# Fitting a nanobody to thioredoxin

How does one binder cover an exposed tryptophan, pair with a stretch of open backbone and accommodate positively charged arginines, all on a surface made largely of loops? That is the problem posed by this site on thioredoxin from Psittacicella.

Here is the target: MSNFVHELKDAEFNEKVTNKDANLGLVLVDFWAHWCGPCLQLAPFVEEVAEKLQGKVTVYKYEVFPEENQEARVLHGVRNIPTILLFKDGVLVDRRVGCLESNNVEELLTFVEKHL

And here is our starting nanobody: QVQLQESGGGLVQAGGSLRLSCAASGGTSSIQAMAWFRQAPGKAREFAAGINVGDGRTDYEDSVKGRFTISRDNAKNTMYLQMNSLKPEDTAVYYCAATRLYFLEPLDPEEDYQYWGKGTQVTVSS

Predicted complex (target, then binder):
């Protein structure tokens, strides 16, 4: 159970991530699946970033599966998981593909903080 | 750190067969896909065959379909490429590649592979 990382589905993607008129700030979307081992290895670090940067970044997890939650993935060119996309005020500003090389939350914090 | 070691290359007559092996070690439980790429003399490296570890989905370059078969022994963390009906144009250095990324689309983009072997030479004489 996470107080800092929220589930995200296609139906709410524009409202919560890409609506340029909604003053959304910095939004992180973690594209993942429950059967994806590397995604599960990344998840604790995403949670830690969300906690440490609460109030500065809104963090979502987007489960890629099955027939019903793939529209945003395809639209934004996510062909591999784990993938993290960063949006600032509705505009995609960065992406990160794969696990952390150092297995260290600082790598992910640095990635996010450069857009604050 | 994942390490990959190819073996099984060599010299073979046209029409012959070879079986390449790629042994993976070092953190292999998180590998999601493996592939063979090849580089002929004077040419760019190109995708030959790939396999998704989880569901066994395979992809092949058109020029090798029906002649090459990729497989994987999960217990040994070893990928194989059975190459039949070899032609002189199959002459190349064959590279084993692997990634921790799960492919939602075809397995052929070279840039998505994170780990690479040193390659093994396959030479097909006419």
């Amino acid at each position: 159970m996470s107080n800092f990382v929220h589930e995200l589905k296609d139906a709410e993607f524009n409202e919560k991530v890409t609506n340029k008129d909604a003053n959304l700030g910095l939004v992180l979307v973690d594209f993942w699946a429950h059967w994806c081992g590397p995604c599960l290895q990344l998840a604790p670090f995403v949670e830690e970033v969300a906690e440490k940067l609460q109030g500065k970044v809104t963090v979502y997890k987007y489960e890629v599966f099955p027939e019903e939650n793939q529209e945003a993935r395809v639209l934004h060119g996510v062909r591999n998981i784990p993938t993290i996309l960063l949006f600032k005020d509705g505009v995609l500003v960065d992406r990160r593909v794969g696990c952390l090389e150092s297995n260290n939350v600082e790598e992910l914090l640095t990635f996010v903080e450069k857009h604050l | 750190q994942v390490q990959l070691q190819e073996s099984g290359g060599g010299l073979v007559q046209a029409g012959g067969s070879l079986r390449l092996s790629c042994a993976a070690s070092g953190g292999t439980s998180s590998i999601q896909a493996m592939a063979w790429f090849r580089q002929a003399p004077g040419k760019a490296r190109e995708f030959a065959a790939g396999i998704n570890v989880g569901d066994g989905r395979t992809d092949y370059e058109d020029s090798v379909k029906g002649r090459f078969t990729i497989s994987r022994d999960n217990a040994k963390n070893t990928m194989y490429l059975q190459m039949n009906s070899l032609k002189p144009e199959d002459t190349a250095v064959y590279y084993c590649a692997a990634t921790r990324l799960y492919f939602l689309e075809p397995l052929d983009p070279e840039e998505d592979y994170q780990y690479w072997g040193k390659g093994t030479q396959v030479t097909v004489s006419s």

Every structure and binding effect we discuss is computed, and none is measured. Numbering runs sequentially along each chain, without an antibody scheme.

At the start, CDR3 makes most of the contacts. Its Y102 and L104 form backbone hydrogen bonds with target I81 and R79, respectively, while its L101 rests against target N80 and V97. Binder E105 forms a salt bridge with target R73, and binder E111 and D112 both pair with target R79. From CDR1, Q32 meets target P38.

## F103E

Our first mutant, F103E, is predicted to bind more weakly than the starting design. The CDR3 phenylalanine only grazes target R79 and N80. An acid near an arginine sounds reasonable, but the mutant cannot be placed reliably, so we cannot say what the glutamate does.

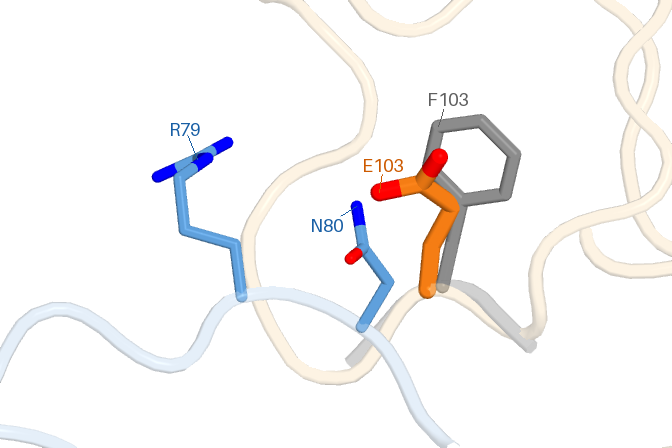
Binder F103E, with the old side chain in gray, the new one in orange, and target R79 and N80 in blue. These views use one predicted model apiece and draw its polar contacts as dashes; some don't hold up in repeat predictions, and the text doesn't count them.

## G54Y/T99S

G54Y/T99S brings a predicted gain. In CDR2, glycine makes no lasting contact, whereas tyrosine lies against target W35. Position 99 in CDR3 has no steady partner either way, and binder L104 picks up target N80. Covering tryptophan with an aromatic ring is a plausible explanation, though the mutations arrive together. We carry both forward.

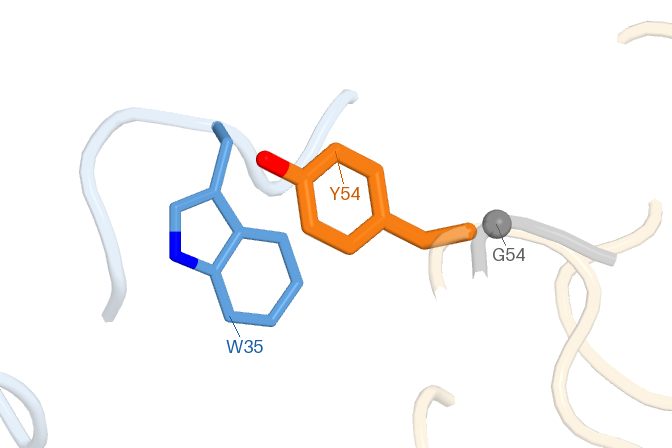
Binder G54Y with target W35.

## Y102E

Y102E outperforms the best design so far in silico, and we keep it. Like tyrosine, glutamate touches target W35 and I81 and holds the backbone hydrogen bond to I81, which requires no particular side chain. Binder L104 loses its contact with target N80. These contacts do not explain the improvement.

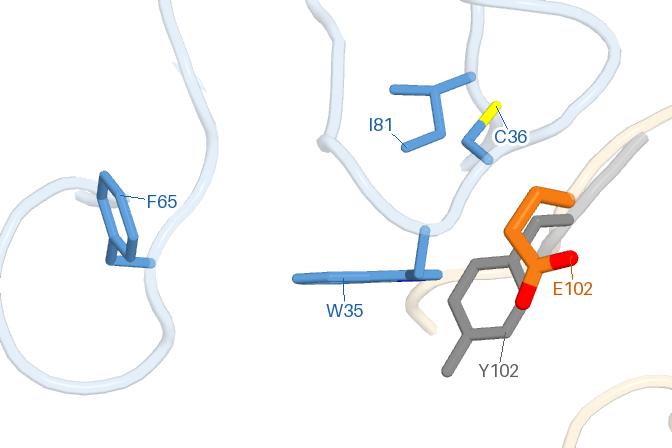
Binder Y102E among target W35, C36, F65 and I81.

## F103Q

With F103Q we see a large predicted loss. Glutamine brushes target R79 and N80 just as phenylalanine does, and binder D112 even gains a hydrogen bond to N80. The contacts offer no cause; perhaps the ring helps CDR3 hold its shape.

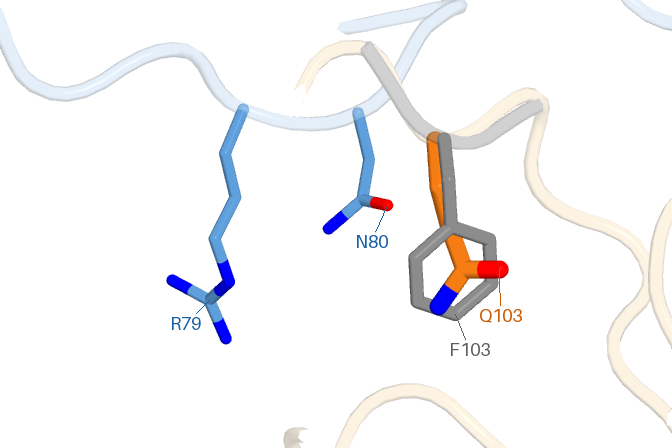
Binder F103Q beside target R79 and N80.

## L101F/E105R

By the model, L101F/E105R is far less likely to bind. It replaces the leucine against target N80 and V97 and the glutamate paired with target R73, and no dependable complex emerges. The ring may crowd its neighbours, or the new arginine may repel target R73 and R79; we cannot separate the two.

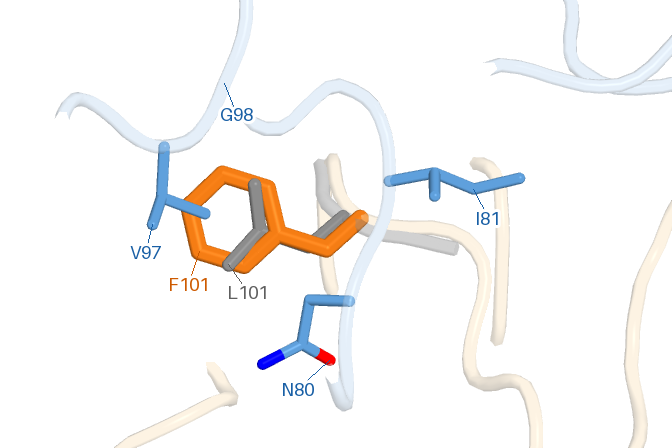
Binder L101F with target N80, I81, V97 and G98.

## L101Q

L101Q is predicted to bind much more weakly. Glutamine retains leucine's contacts with target N80 and V97 and adds a hydrogen bond to N80. Other contacts appear too, including a salt bridge from binder R100 to target E101. One reading is that these cannot repay the cost of taking a polar amide out of water where leucine used to sit.

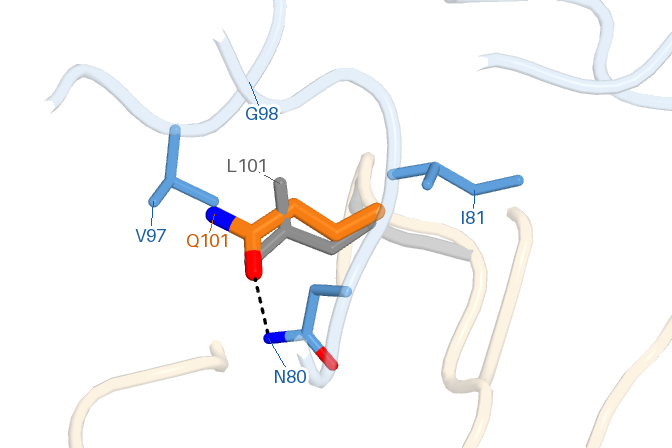
Binder L101Q alongside target N80, I81, V97 and G98.

## S30L

Over in CDR1, S30L is predicted to bind more tightly. Serine has no stable contact with the target, but leucine reaches target G37 and P38. Glycine and proline offer a compact, largely nonpolar surface, so the gain probably comes from covering it. S30L joins G54Y/T99S and Y102E in the best design so far.

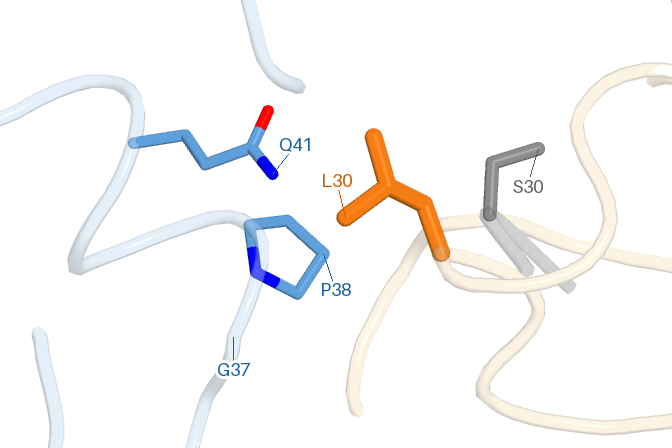
Binder S30L with target G37, P38 and Q41.

## D112L

D112L underperforms by a wide margin in silico. In the best design so far, aspartate pairs with target R79 and leans on target N80. Leucine merely skims N80, and binder E111 loses its own salt bridge to R79. Removing one charge thus seems to undo a shared grip on the arginine.

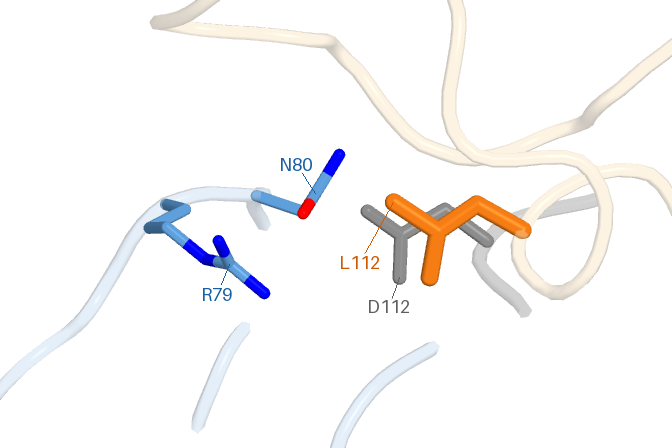
Binder D112L with target R79 and N80.

## L30V/R100Y

The result for L30V/R100Y is a predicted loss. The shorter valine gives up leucine's hold on target G37 and P38. In CDR3, arginine only brushes target P38, and tyrosine extends that faint contact to target V97, G98 and C99. Lost reach at position 30 would fit the S30L result, but either mutation could be responsible.

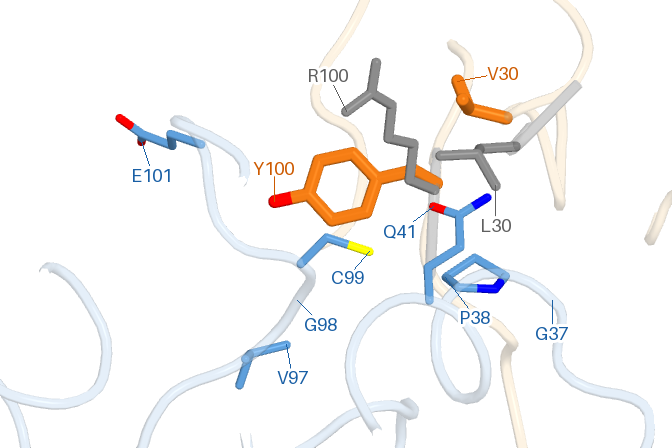
Binder L30V/R100Y with target residues including G37, P38, V97, G98 and C99.

## P106R/D112L

P106R/D112L gives a large predicted loss. The CDR3 proline has no persistent target contact, while the aspartate pairs with target R79. The mutant's placement is too uncertain to read new contacts. Since D112L alone already costs a great deal, we learn little about P106R.

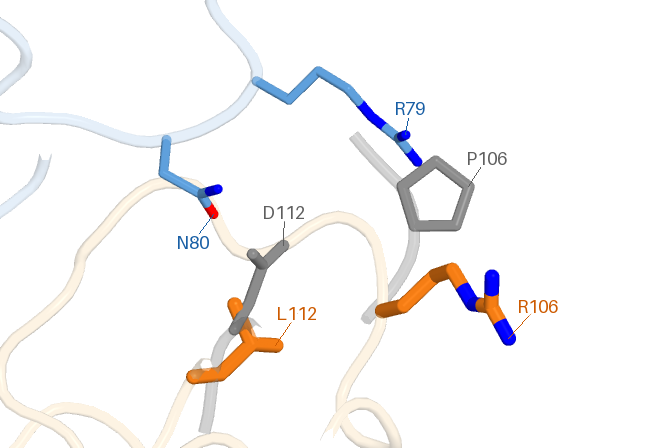
Binder P106R/D112L with target R79 and N80.

## Y54L

Y54L makes binding much less likely, by the model. Where tyrosine sits against target W35, leucine hardly reaches it, and binder L30 also slips away from target P38. This time position 54 changes alone. It appears that being hydrophobic is not enough, and that a broad, flat ring suits the tryptophan better.

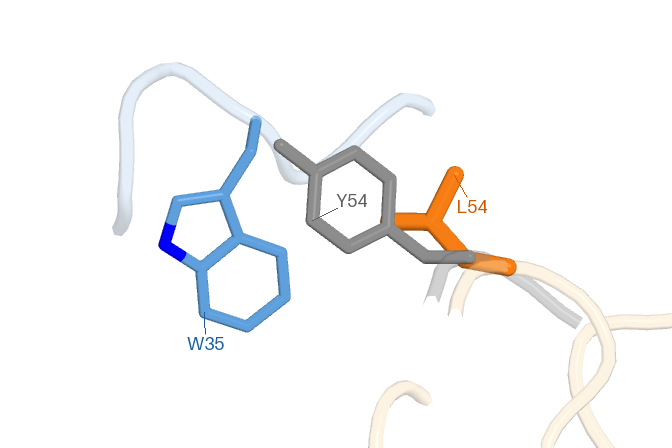
Binder Y54L beside target W35.

## D112Y

For D112Y, predicted binding is far weaker. Tyrosine stays against target N80 and forms a hydrogen bond to target R79, but the salt bridge is gone. The likely lesson is that a neutral hydrogen bond cannot stand in for a negative charge here.

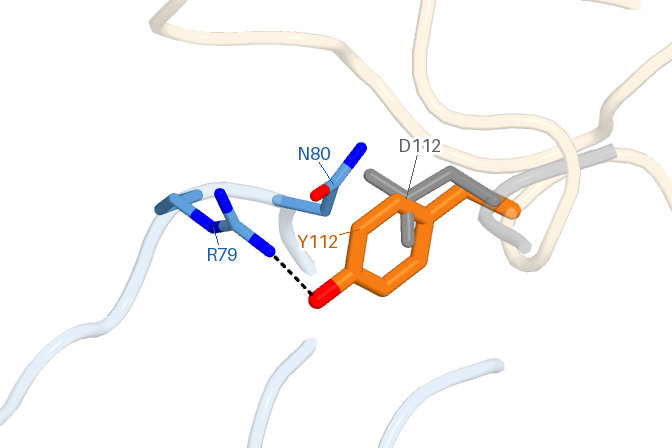
Binder D112Y beside target R79 and N80.

## F103V/P109A

F103V/P109A underperforms the best design so far in silico. Before and after, both CDR3 positions make only glancing contact, 103 with target R79 and N80, and 109 with R79. The contacts leave this unexplained, although either mutation might alter the loop's shape or stiffness.

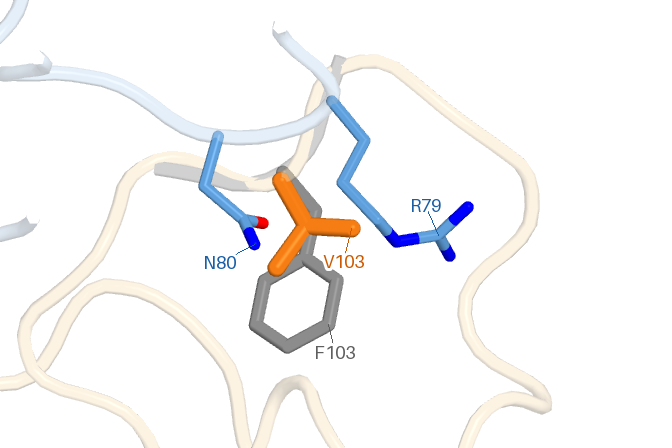
Binder F103V with target R79 and N80.

## L101S

A large predicted loss follows L101S. Serine forms a hydrogen bond to target N80 but loses leucine's contact with target V97. Elsewhere, binder E102 leaves target W35 and C36, and binder L30 trades target P38 for C99. Binder R100 pairs with target E101 but also approaches the like charge of target R96. Together with L101Q, this suggests that the binder needs nonpolar bulk at 101.

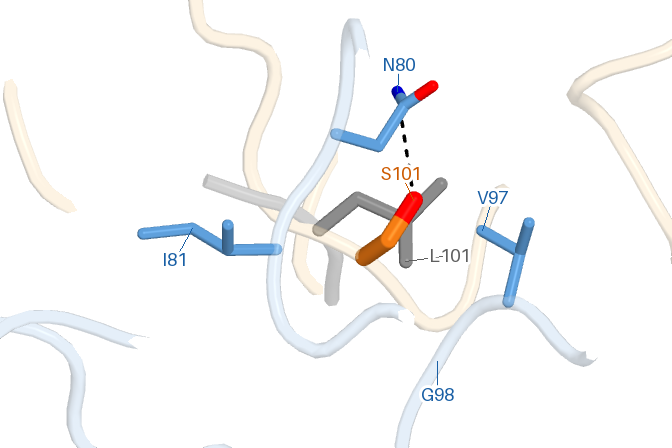
Binder L101S among target N80, I81, V97 and G98.

## D112S

D112S is far less likely to bind, according to the model. Serine makes a hydrogen bond to target N80, but binder positions 111 and 112 both lose their salt bridges to target R79. Aliphatic, aromatic and small polar replacements all fare poorly, which points to the missing charge.

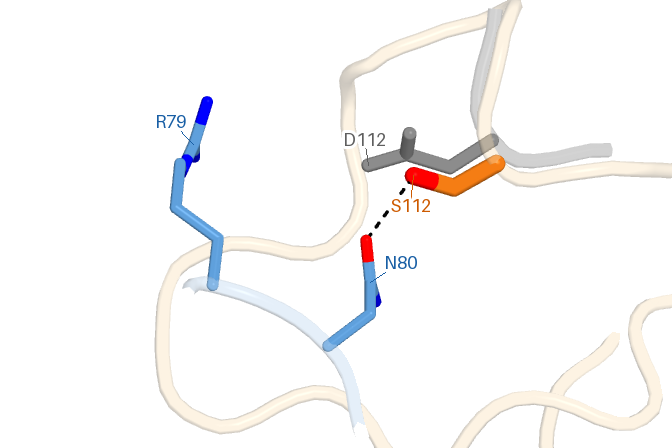
Binder D112S alongside target R79 and N80.

## P109Y

P109Y is predicted to bind more weakly. Tyrosine settles against target R79, which proline only grazes, so fuller contact does not help here. Possibly proline's rigidity positions the nearby acidic residues, an idea that also fits F103V/P109A.

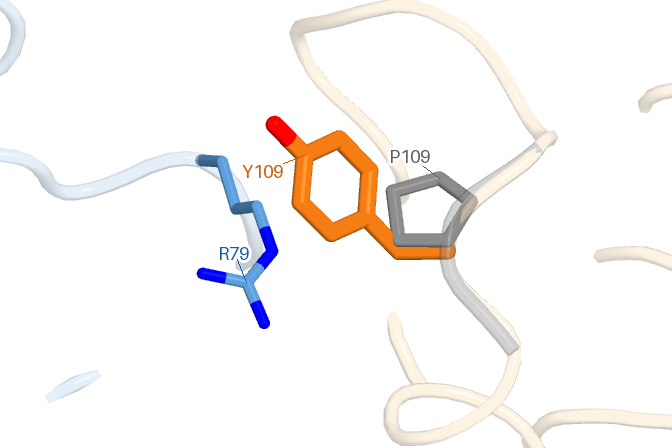
Binder P109Y with target R79.

## What this target wants

The best design overall carries S30L/G54Y/T99S/Y102E. It shows a large predicted gain over the start, and its interface is modelled with confidence.

Here is its sequence: QVQLQESGGGLVQAGGSLRLSCAASGGTSLIQAMAWFRQAPGKAREFAAGINVYDGRTDYEDSVKGRFTISRDNAKNTMYLQMNSLKPEDTAVYYCAASRLEFLEPLDPEEDYQYWGKGTQVTVSS

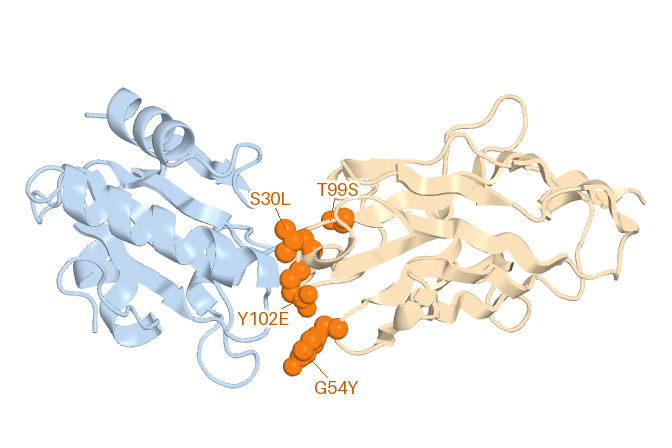
The whole complex, with the target in pale blue, the binder in pale orange and the S30L/G54Y/T99S/Y102E side chains as orange spheres.

The predictions favor a CDR3 that pairs its backbone with target I81 and R79 through positions 102 and 104, with glutamate preferred to tyrosine at 102. They favor acids facing the target's arginines, most clearly binder D112 against R79. Binder E105 and E111 also form salt bridges, though neither is tested alone.

Around that core, they favor leucine at binder 101 against target N80 and V97, an aromatic ring at binder 54 against target W35, and leucine's reach at binder 30 toward target G37 and P38.

They disfavor a neutral residue at binder 112, a polar one at 101, and replacing binder F103 or P109, however lightly those two touch the target. On this surface, an extra modelled hydrogen bond does not make up for losing a well-placed charge or nonpolar side chain.